Antibody Fv designs against a LexA repressor DNA-binding domain-containing protein

The target, from Symbiobacterium: MTTSYADEALIDSLQRTNARLQEENRLLRQMLNLTPAQRRVYQAIAELEQELGYAPTLRQVADRAGLRSTATVHAHLQRLLQAGVIRRASRTVGYTTRGQAS

The starting Fv: VH: QVQLLESGGKLVKPGGSLRLSCAASGFIISFFYNIWIRQAPGKGLEWISYINISGNRIIYADSLMGRFTISRDNAKNSLYLQMNSLRTEDTAVYYCARELFELISDGRLVRVMSHWGQGTLVTVSS VL: DIVMTQSPLSLPVTPGEPASISCRSSQSLVNSNGNNWLEWYLQKPGQSPQLLIYLASNRFSGVPDRFSGSGSGTDFTLKISRVEAEDAGVYYCMQSLLQPRTFGGGTKVEIK

Backbone model:
């Protein structure tokens, strides 16, 4: 039995599609695996931003989320970034910020 | 890959009702703000409604006069716009969009409409 | 609602030349911490809108550096240093300070 050129091209296309779907599933599972505390921090950020019209401080987030420590809020923020529910702004060329001295 | 796909646009008569759908893929819709925006033919963009992350805050443009309802179905990962008492001025392409927070290098979080669907046309005509 | 006014309504441009689009708001878009809550969008023919600029001057990811935003308070400008053919379309400003968010009427950029 001989695999045709068309069959090989189809197999390659299906393999690329499968790899993309598996990566999407991995990212979706990271969102689903956020703890209730991490989700509460994310909700606090969104609620406070909506109420204030600008980003809340870590203390404001801690107070809204019922957390004593801003270090805990910061750790949860890193998990939110990893899960892709918050995206780090990034210039594609040479990361440089307008407020880099700040 | 993040995608939004609107559907359900068609021709309806004035006074009729129509439900639009927006299917999300590549993300969980309830983790983000979801927005409807419309554009009448040959006209500019009009922000019309949004639903927040928890679903407990919904805002509509005053021009809708209570005729439209935004909702989400998490099991279908979809956003909906129920439109009632349709008028000819509701004729437009309807877009759904997702907002997410960007964390800027100076620590600020800014909500931006990062992804838009391709739109679905609603025509309200006798 | 905050009214957003754009000028010009139509802007024919020769490829390689600069372009400038103005946006004026009916009230200041500066919030209490000094940010200007103004965004710019491009809608290319037959496409949905895409974000170009947020906070008046921040380029969104993937936007070429020929696009720049400036201004504060009530007066804002989008500049394209050298217009290319793919820049044709309708440009909208939008205020993101207050709900409901509101768009300007648009500026159609046509390549001559």
């Amino acid at each position: 039995m001989t695999t045709s050129y068309a069959d090989e091209a189809l197999i390659d296309s299906l393999q690329r599609t499968n790899a993309r779907l598996q990566e999407e599933n991995r990212l979706l599972r990271q969102m689903l695996n956020l703890t209730p505390a991490q989700r509460r921090v994310y909700q606090a950020i969104a609620e406070l931003e909506q109420e204030l019209g600008y980003a809340p401080t870590l203390r404001q987030v801690a107070d809204r989320a019922g957390l004593r420590s801003t270090a805990t809020v910061h750790a949860h923020l890193q998990r939110l970034l990893q899960a892709g529910v918050i995206r780090r702004a990034s210039r594609t060329v040479g990361y440089t910020t307008r407020g880099q001295a700040s | 890959q993040v995608q939004l796909l609107e559907s359900g646009g068609k021709l309806v008569k004035p006074g009729g009702s129509l439900r639009l759908s927006c299917a999300a893929s590549g993300f969980i819709i309830s983790f983000f703000y979801n927005i409807w925006i419309r554009q009448a033919p040959g006209k500019g963009l009009e922000w019309i409604s949004y639903i927040n992350i928890s679903g407990n805050r919904i805002i509509y443009a005053d021009s809708l006069m209570g005729r439209f309802t935004i909702s989400r179905d998490n099991a279908k990962n979809s956003l909906y716009l129920q439109m009632n008492s349709l008028r000819t001025e509701d004729t437009a392409v309807y877009y759904c969009a997702r907002e997410l927070f960007e964390l800027i290098s100076d620590g600020r979080l800014v909500r931006v409409m990062s992804h838009w669907g391709q739109g679905t046309l609603v025509t309200v005509s006798s | 609602d905050i009214v957003m006014t754009q000028s010009p309504l139509s802007l024919p441009v020769t490829p390689g030349e600069p372009a400038s689009i103005s946006c004026r708001s009916s009230q200041s878009l500066v919030n209490s911490n000094g940010n200007n809550w103004l965004e710019w969008y491009l809608q290319k023919p037959g496409q949905s809108p895409q974000l170009l600029i947020y906070l008046a001057s921040n380029r969104f990811s993937g936007v070429p550096d020929r696009f720049s935003g400036s201004g504060s308070g009530t007066d804002f400008t989008l500049k394209i240093s050298r217009v290319e053919a793919e820049d044709a379309g309708v440009y909208y400003c939008m205020q993101s300070l207050l709900q409901p968010r509101t768009f300007g009427g648009g500026t159609k950029v046509e390549i001559k």

The site spanned helices and adjoining loops of the target. Heavy chain (HC) CDR-H1 lay against target Met31, Leu32 and Val85, while CDR-H3 reached Ile45, Glu49 and the loop around Arg87. The light chain (LC) met target Gly53 and Tyr54. Residues are numbered sequentially along each chain, and those without HC or LC belong to the target. All structures and outcomes were computed, not measured by experiment.

The first design, HC Ile28 to Leu with LC Ser61 to Thr, was likely neutral for binding, so the starting Fv stayed the best. HC Leu28 kept Met31 and Leu32 and added target Leu28. In CDR-L2, where the serine had only grazed the target, LC Thr61 packed on Arg87 and hydrogen-bonded to Ser90. The added contacts brought no evident benefit.

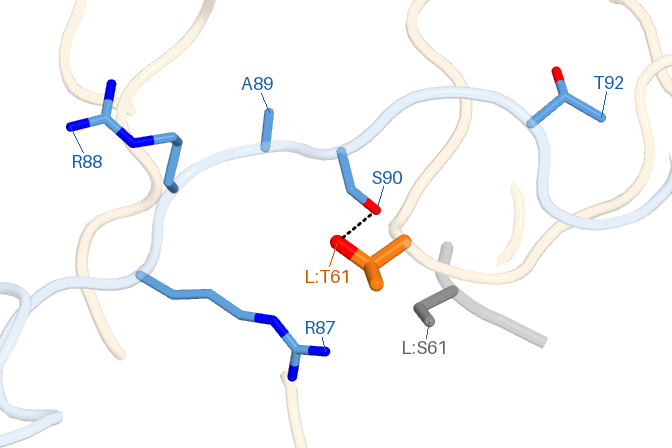
LC Ser61 to Thr near Arg87 and Ser90, with the old side chain gray, the new one orange and target residues blue. Each close-up shows one of several predicted models, with close polar atoms joined by dashes; the discussion ignores those that don't recur across predictions.

When HC Leu109 to Phe and LC Asn33 to Asp were applied, predicted binding strengthened, and both were carried forward. The CDR-H3 leucine had touched Ile45 and Ile86. The phenylalanine reached a hydrophobic pocket of Ile45, Leu58, Val61 and Leu77, and its backbone hydrogen-bonded to that of Pro56. LC Asp33 lay on Tyr54 as the asparagine had, so pocket filling by the larger ring seemed the likelier cause.

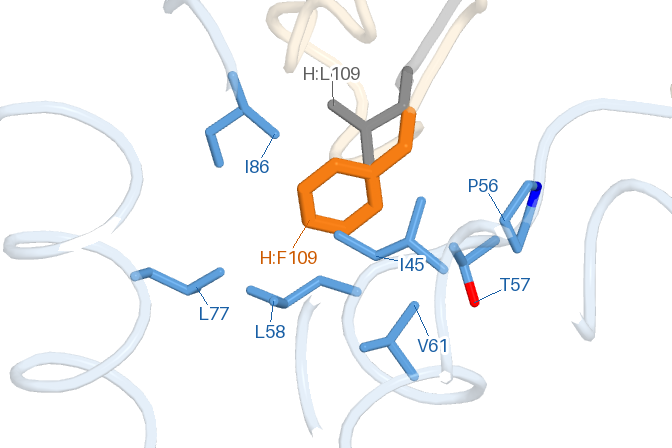
HC Leu109 to Phe among Ile45, Pro56, Leu58, Val61 and Leu77.

The design with HC Ile28 to Leu and LC Asp33 to Ser was predicted to be comparable to the best design so far and was set aside. The leucine again added target Leu28, and LC Ser33 still packed on Tyr54, suggesting that this CDR-L1 position did not need a charge.

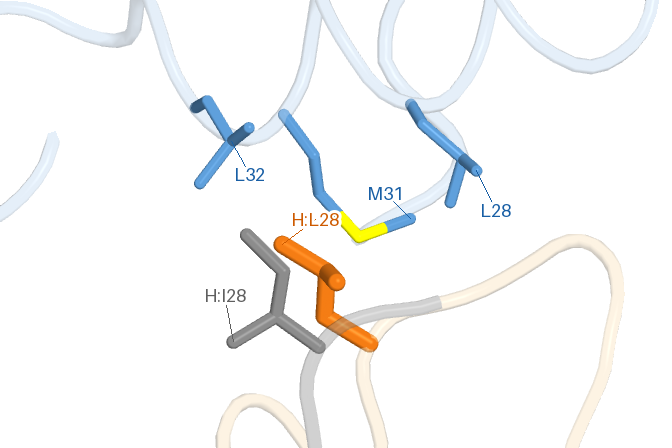
HC Ile28 to Leu beside target Leu28, Met31 and Leu32.

Following HC Gly26 to Ala and HC Asn56 to Leu, the modelled complex showed essentially unchanged binding, and neither was kept. The CDR-H1 glycine had brushed Leu28, whereas the alanine rested on Glu24. HC position 56, in CDR-H2, made no lasting contact with either side chain.

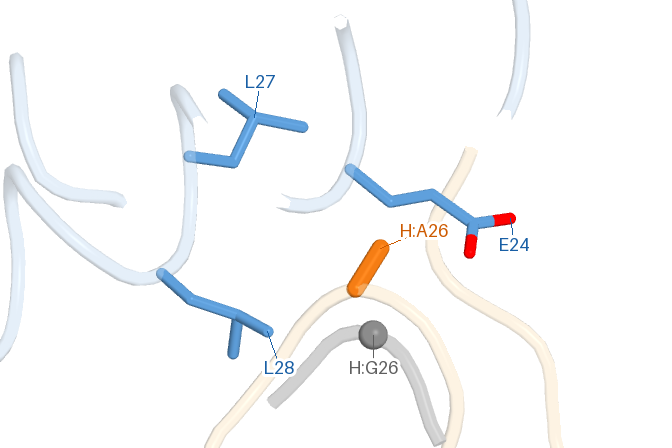
HC Gly26 to Ala near Glu24, Leu27 and Leu28.

HC Phe31 to Met and HC Ile104 to Thr, placed in the best design so far, shifted predicted binding favorably and were retained. The flexible methionine gave up Leu34 but kept target Met31, Val85 and the backbone hydrogen bond to Tyr42. HC position 104 only skimmed Ala89 before and after. Elsewhere, HC Arg108 gained Thr57 and LC Ser61 bonded to the Ser90 backbone, but the contacts did not clearly explain the gain.

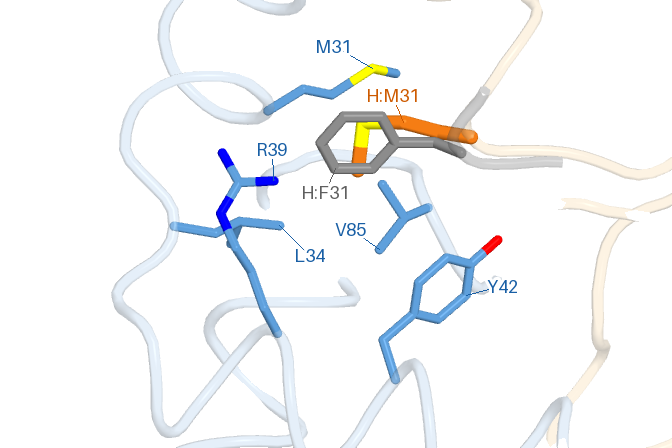
HC Phe31 to Met near target Met31, Leu34, Tyr42 and Val85.

HC Asn52 to Ser with HC Phe109 to Leu was likely very detrimental to binding and was dropped. The shorter serine lost the CDR-H2 hydrogen bond to Gln50, and the leucine kept only Ile45 of the pocket. Backbone bonds from HC positions 107 and 109 disappeared, as did the bond from HC Arg108 to Ala55, suggesting that the ring had held this stretch of CDR-H3 in place.

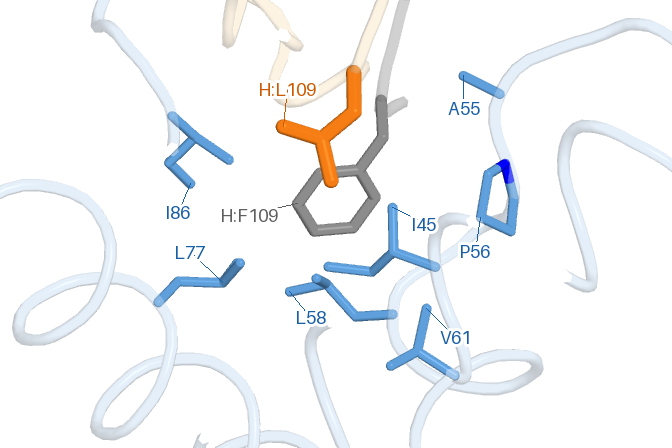
HC Phe109 to Leu among Ile45, Leu58, Val61 and Leu77.

With HC Ile28 to Pro and HC Phe109 to Leu, binding was expected to weaken greatly, so the best design so far stood. The proline still covered Met31 and Leu32 and added Leu28, but the pose shifted. The leucine fell back to Ile45 and Ile86, and the neighboring hydrogen bonds were lost again. That repetition pointed to HC position 109, though the proline's rigidity may have contributed.

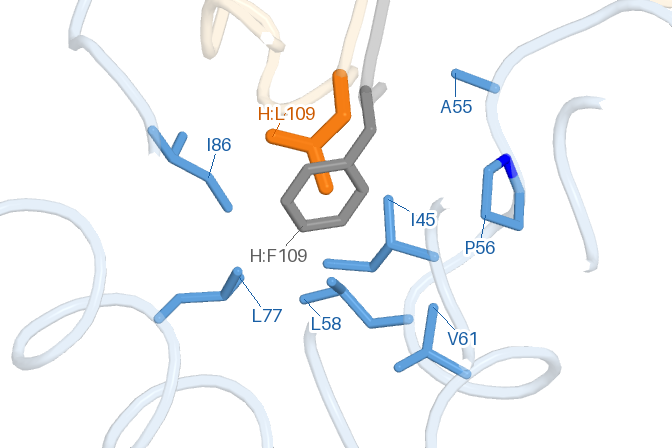
HC Phe109 to Leu near Ile45, Pro56, Leu58 and Ile86.

The design with HC Met31 to Asp and HC Phe32 to Tyr was a far weaker predicted hit and was discarded. It could not be placed reliably on the target, so its contacts were unknown. Both original residues had packed on target Met31 and Val85, a nonpolar surface that plausibly offered little to a carboxylate or a hydroxyl.

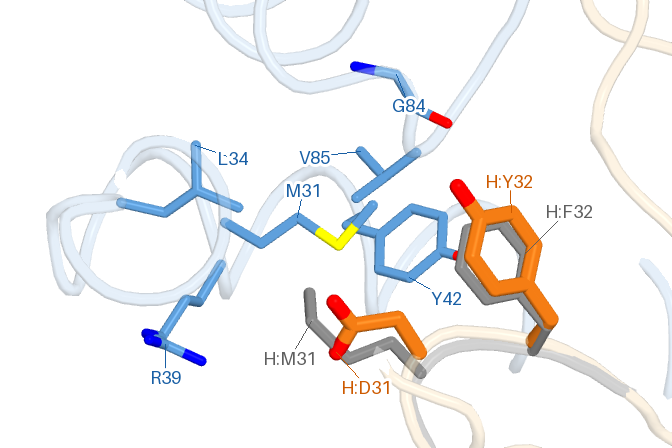
HC Met31 to Asp and HC Phe32 to Tyr, laid onto the earlier pose near target Met31, Tyr42 and Val85.

Following HC Phe32 to Tyr and HC Phe109 to Leu, predicted binding was severely impaired, and the pair was rejected. No dependable pose emerged. The mutations altered both the CDR-H1 contact with Met31 and Val85 and the CDR-H3 pocket residue, so the tyrosine's own effect remained unresolved.

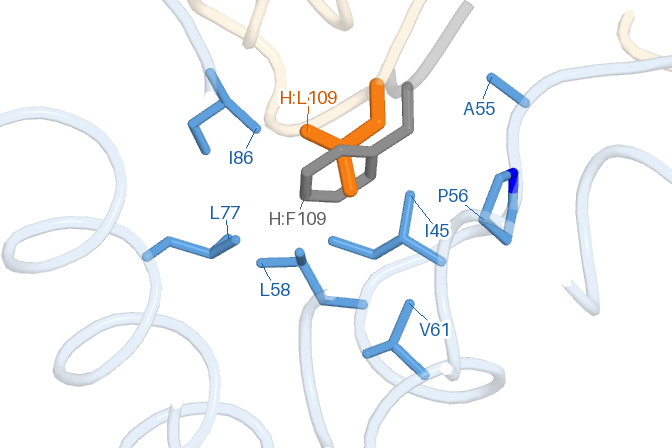
HC Phe109 to Leu with Ile45, Leu58, Val61 and Leu77.

HC Leu100 to Asp and LC Trp37 to Tyr moved predicted binding in a favorable direction and joined the best design so far. The aspartate gave up the leucine's contact with Ile86 but stayed against Arg87, setting a negative charge beside a positive one, and nearby HC Glu102 regained a salt bridge to that arginine. LC Tyr37 kept the packing on Tyr54 and replaced packing on Ala55 with a hydrogen bond to its backbone. Either mutation could have supplied the gain.

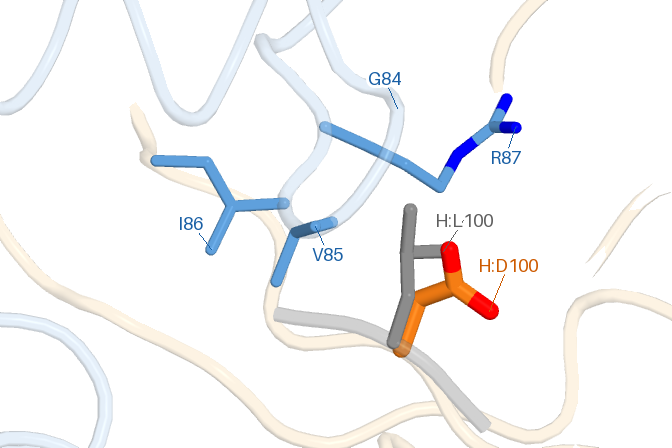
HC Leu100 to Asp beside Ile86 and Arg87.

HC Gly107 to Thr with HC Arg108 to Ser was likely detrimental to binding and was not kept. The threonine preserved the backbone bond to Leu58 and added packing there. The short serine, however, lost the arginine's hydrogen bond to the Ala55 backbone and hardly reached Thr57. That loss could explain the result, as could reduced loop flexibility without the glycine.

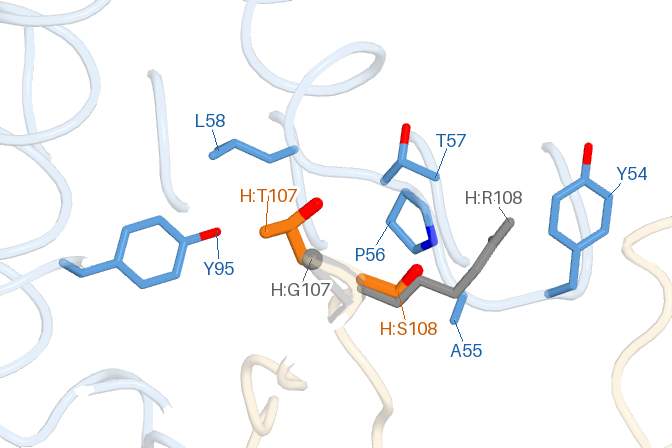
HC Gly107 to Thr and HC Arg108 to Ser along Ala55, Pro56, Thr57 and Leu58.

When HC Arg108 to Gln and HC Phe109 to Leu were applied, predicted binding weakened sharply, leaving the best design so far unchanged. The model found no trustworthy placement. The original pair had gripped the Ala55 to Leu58 loop and the adjacent pocket, and the glutamine's share of the loss could not be separated out.

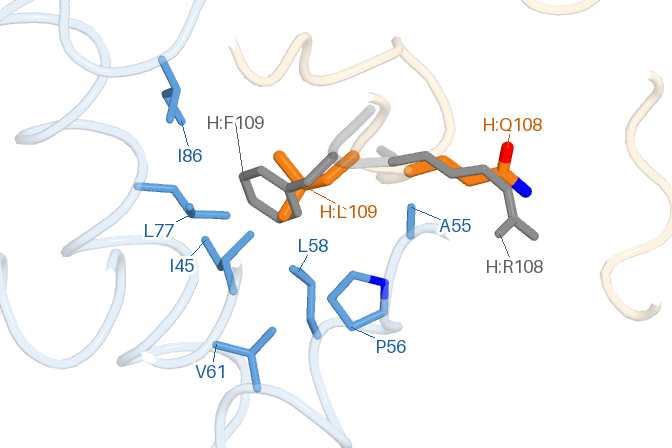
HC Phe109 to Leu and HC Arg108 to Gln near Ala55, Pro56, Leu58 and Leu77.

The design with HC Tyr33 to Phe and LC Tyr37 to Arg was a weaker predicted hit and was passed over. HC position 33 was marginal to the interface with either ring. LC Arg37 made no stable contact, giving up both Tyr54 and the bond to Ala55, which made it the likelier cause. The bond from HC Asn52 to Gln50 also disappeared.

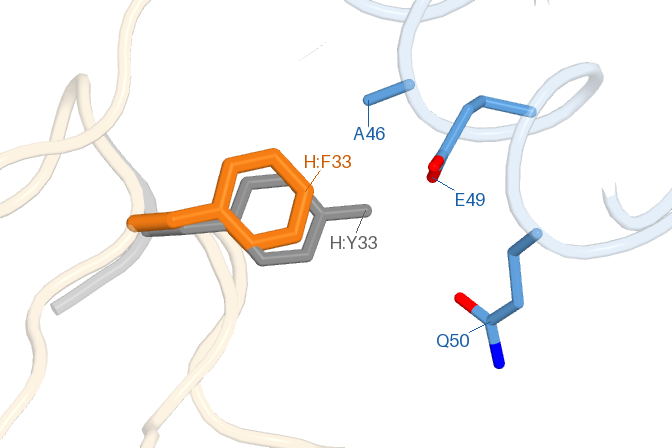
HC Tyr33 to Phe near Ala46, Glu49 and Gln50.

Following HC Ser105 to Asn and HC Arg111 to Asn, computed binding was greatly impaired, and neither was adopted. The pose was too uncertain to read. The serine had made no persistent contact, whereas the arginine had formed a salt bridge with Glu49 that a short, neutral asparagine could not reproduce.

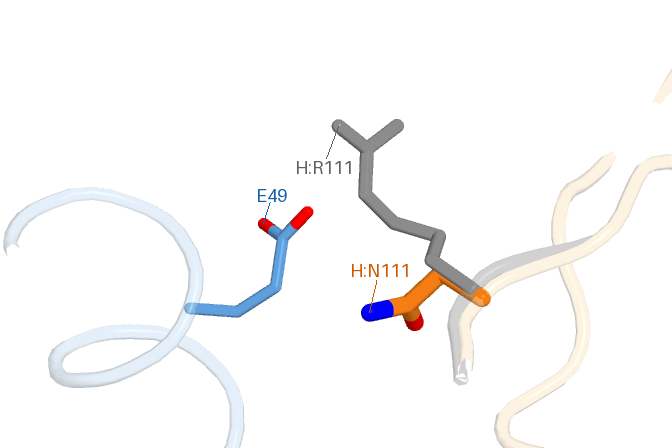
HC Arg111 to Asn, laid onto the earlier pose beside Glu49.

HC Arg57 to Gly and HC Glu102 to Val left predicted binding about where it was and were not carried forward. The glycine lost the packing on Gln50. The valine still lay on Arg87 and Ala89 but gave up Arg88 and the salt bridge to Arg87, so that charge pair appeared dispensable here.

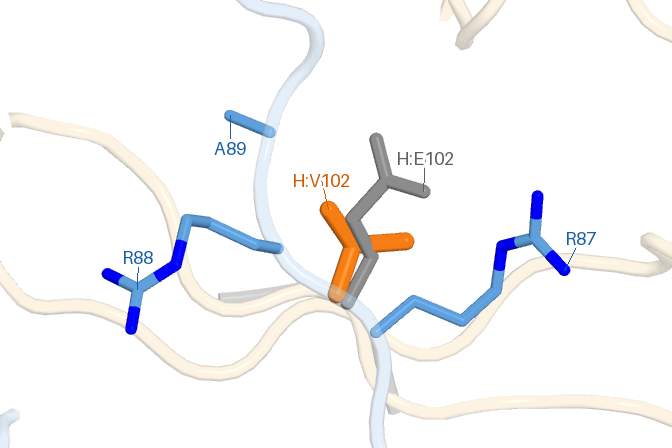
HC Glu102 to Val beside Arg87, Arg88 and Ala89.

The best design overall combined HC Phe31 to Met, Leu100 to Asp, Ile104 to Thr and Leu109 to Phe with LC Asn33 to Asp and Trp37 to Tyr. It had a confidently modelled interface and far better predicted binding than the start.

Its sequence: VH: QVQLLESGGKLVKPGGSLRLSCAASGFIISMFYNIWIRQAPGKGLEWISYINISGNRIIYADSLMGRFTISRDNAKNSLYLQMNSLRTEDTAVYYCAREDFELTSDGRFVRVMSHWGQGTLVTVSS VL: DIVMTQSPLSLPVTPGEPASISCRSSQSLVNSDGNNYLEWYLQKPGQSPQLLIYLASNRFSGVPDRFSGSGSGTDFTLKISRVEAEDAGVYYCMQSLLQPRTFGGGTKVEIK

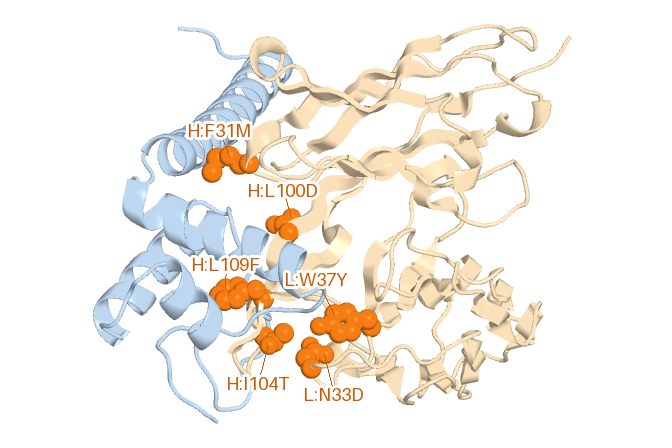
The final complex, with the target pale blue, the binder pale orange and side chains that differ from the start as orange spheres.

Although mutations always came in pairs, the predictions most consistently favored phenylalanine at HC 109, filling the pocket of Ile45, Leu58, Val61 and Leu77. Every design that restored leucine there fared far worse. Around it, they favored HC Gly107 and Arg108 along the Ala55 to Leu58 loop and HC Arg111 against Glu49. The best design also kept HC Phe101 on Ile45 and Ala46, with backbone bonds from HC 101 and 103 to the Arg87 loop.

Beyond that core, the predictions favored nonpolar side chains at HC 31 and 32 against target Met31 and Val85, aspartate at HC 100 beside Arg87, and tyrosine at LC 37 against Tyr54 and Ala55. HC 26, 56, 57 and 102 and LC 33 and 61 tolerated the changes tried, as HC 28 tolerated leucine. The predictions argued against shrinking the pocket residue, replacing HC Arg108 or Arg111 with shorter neutral residues, adding polarity at HC 31 and 32, or placing arginine at LC 37.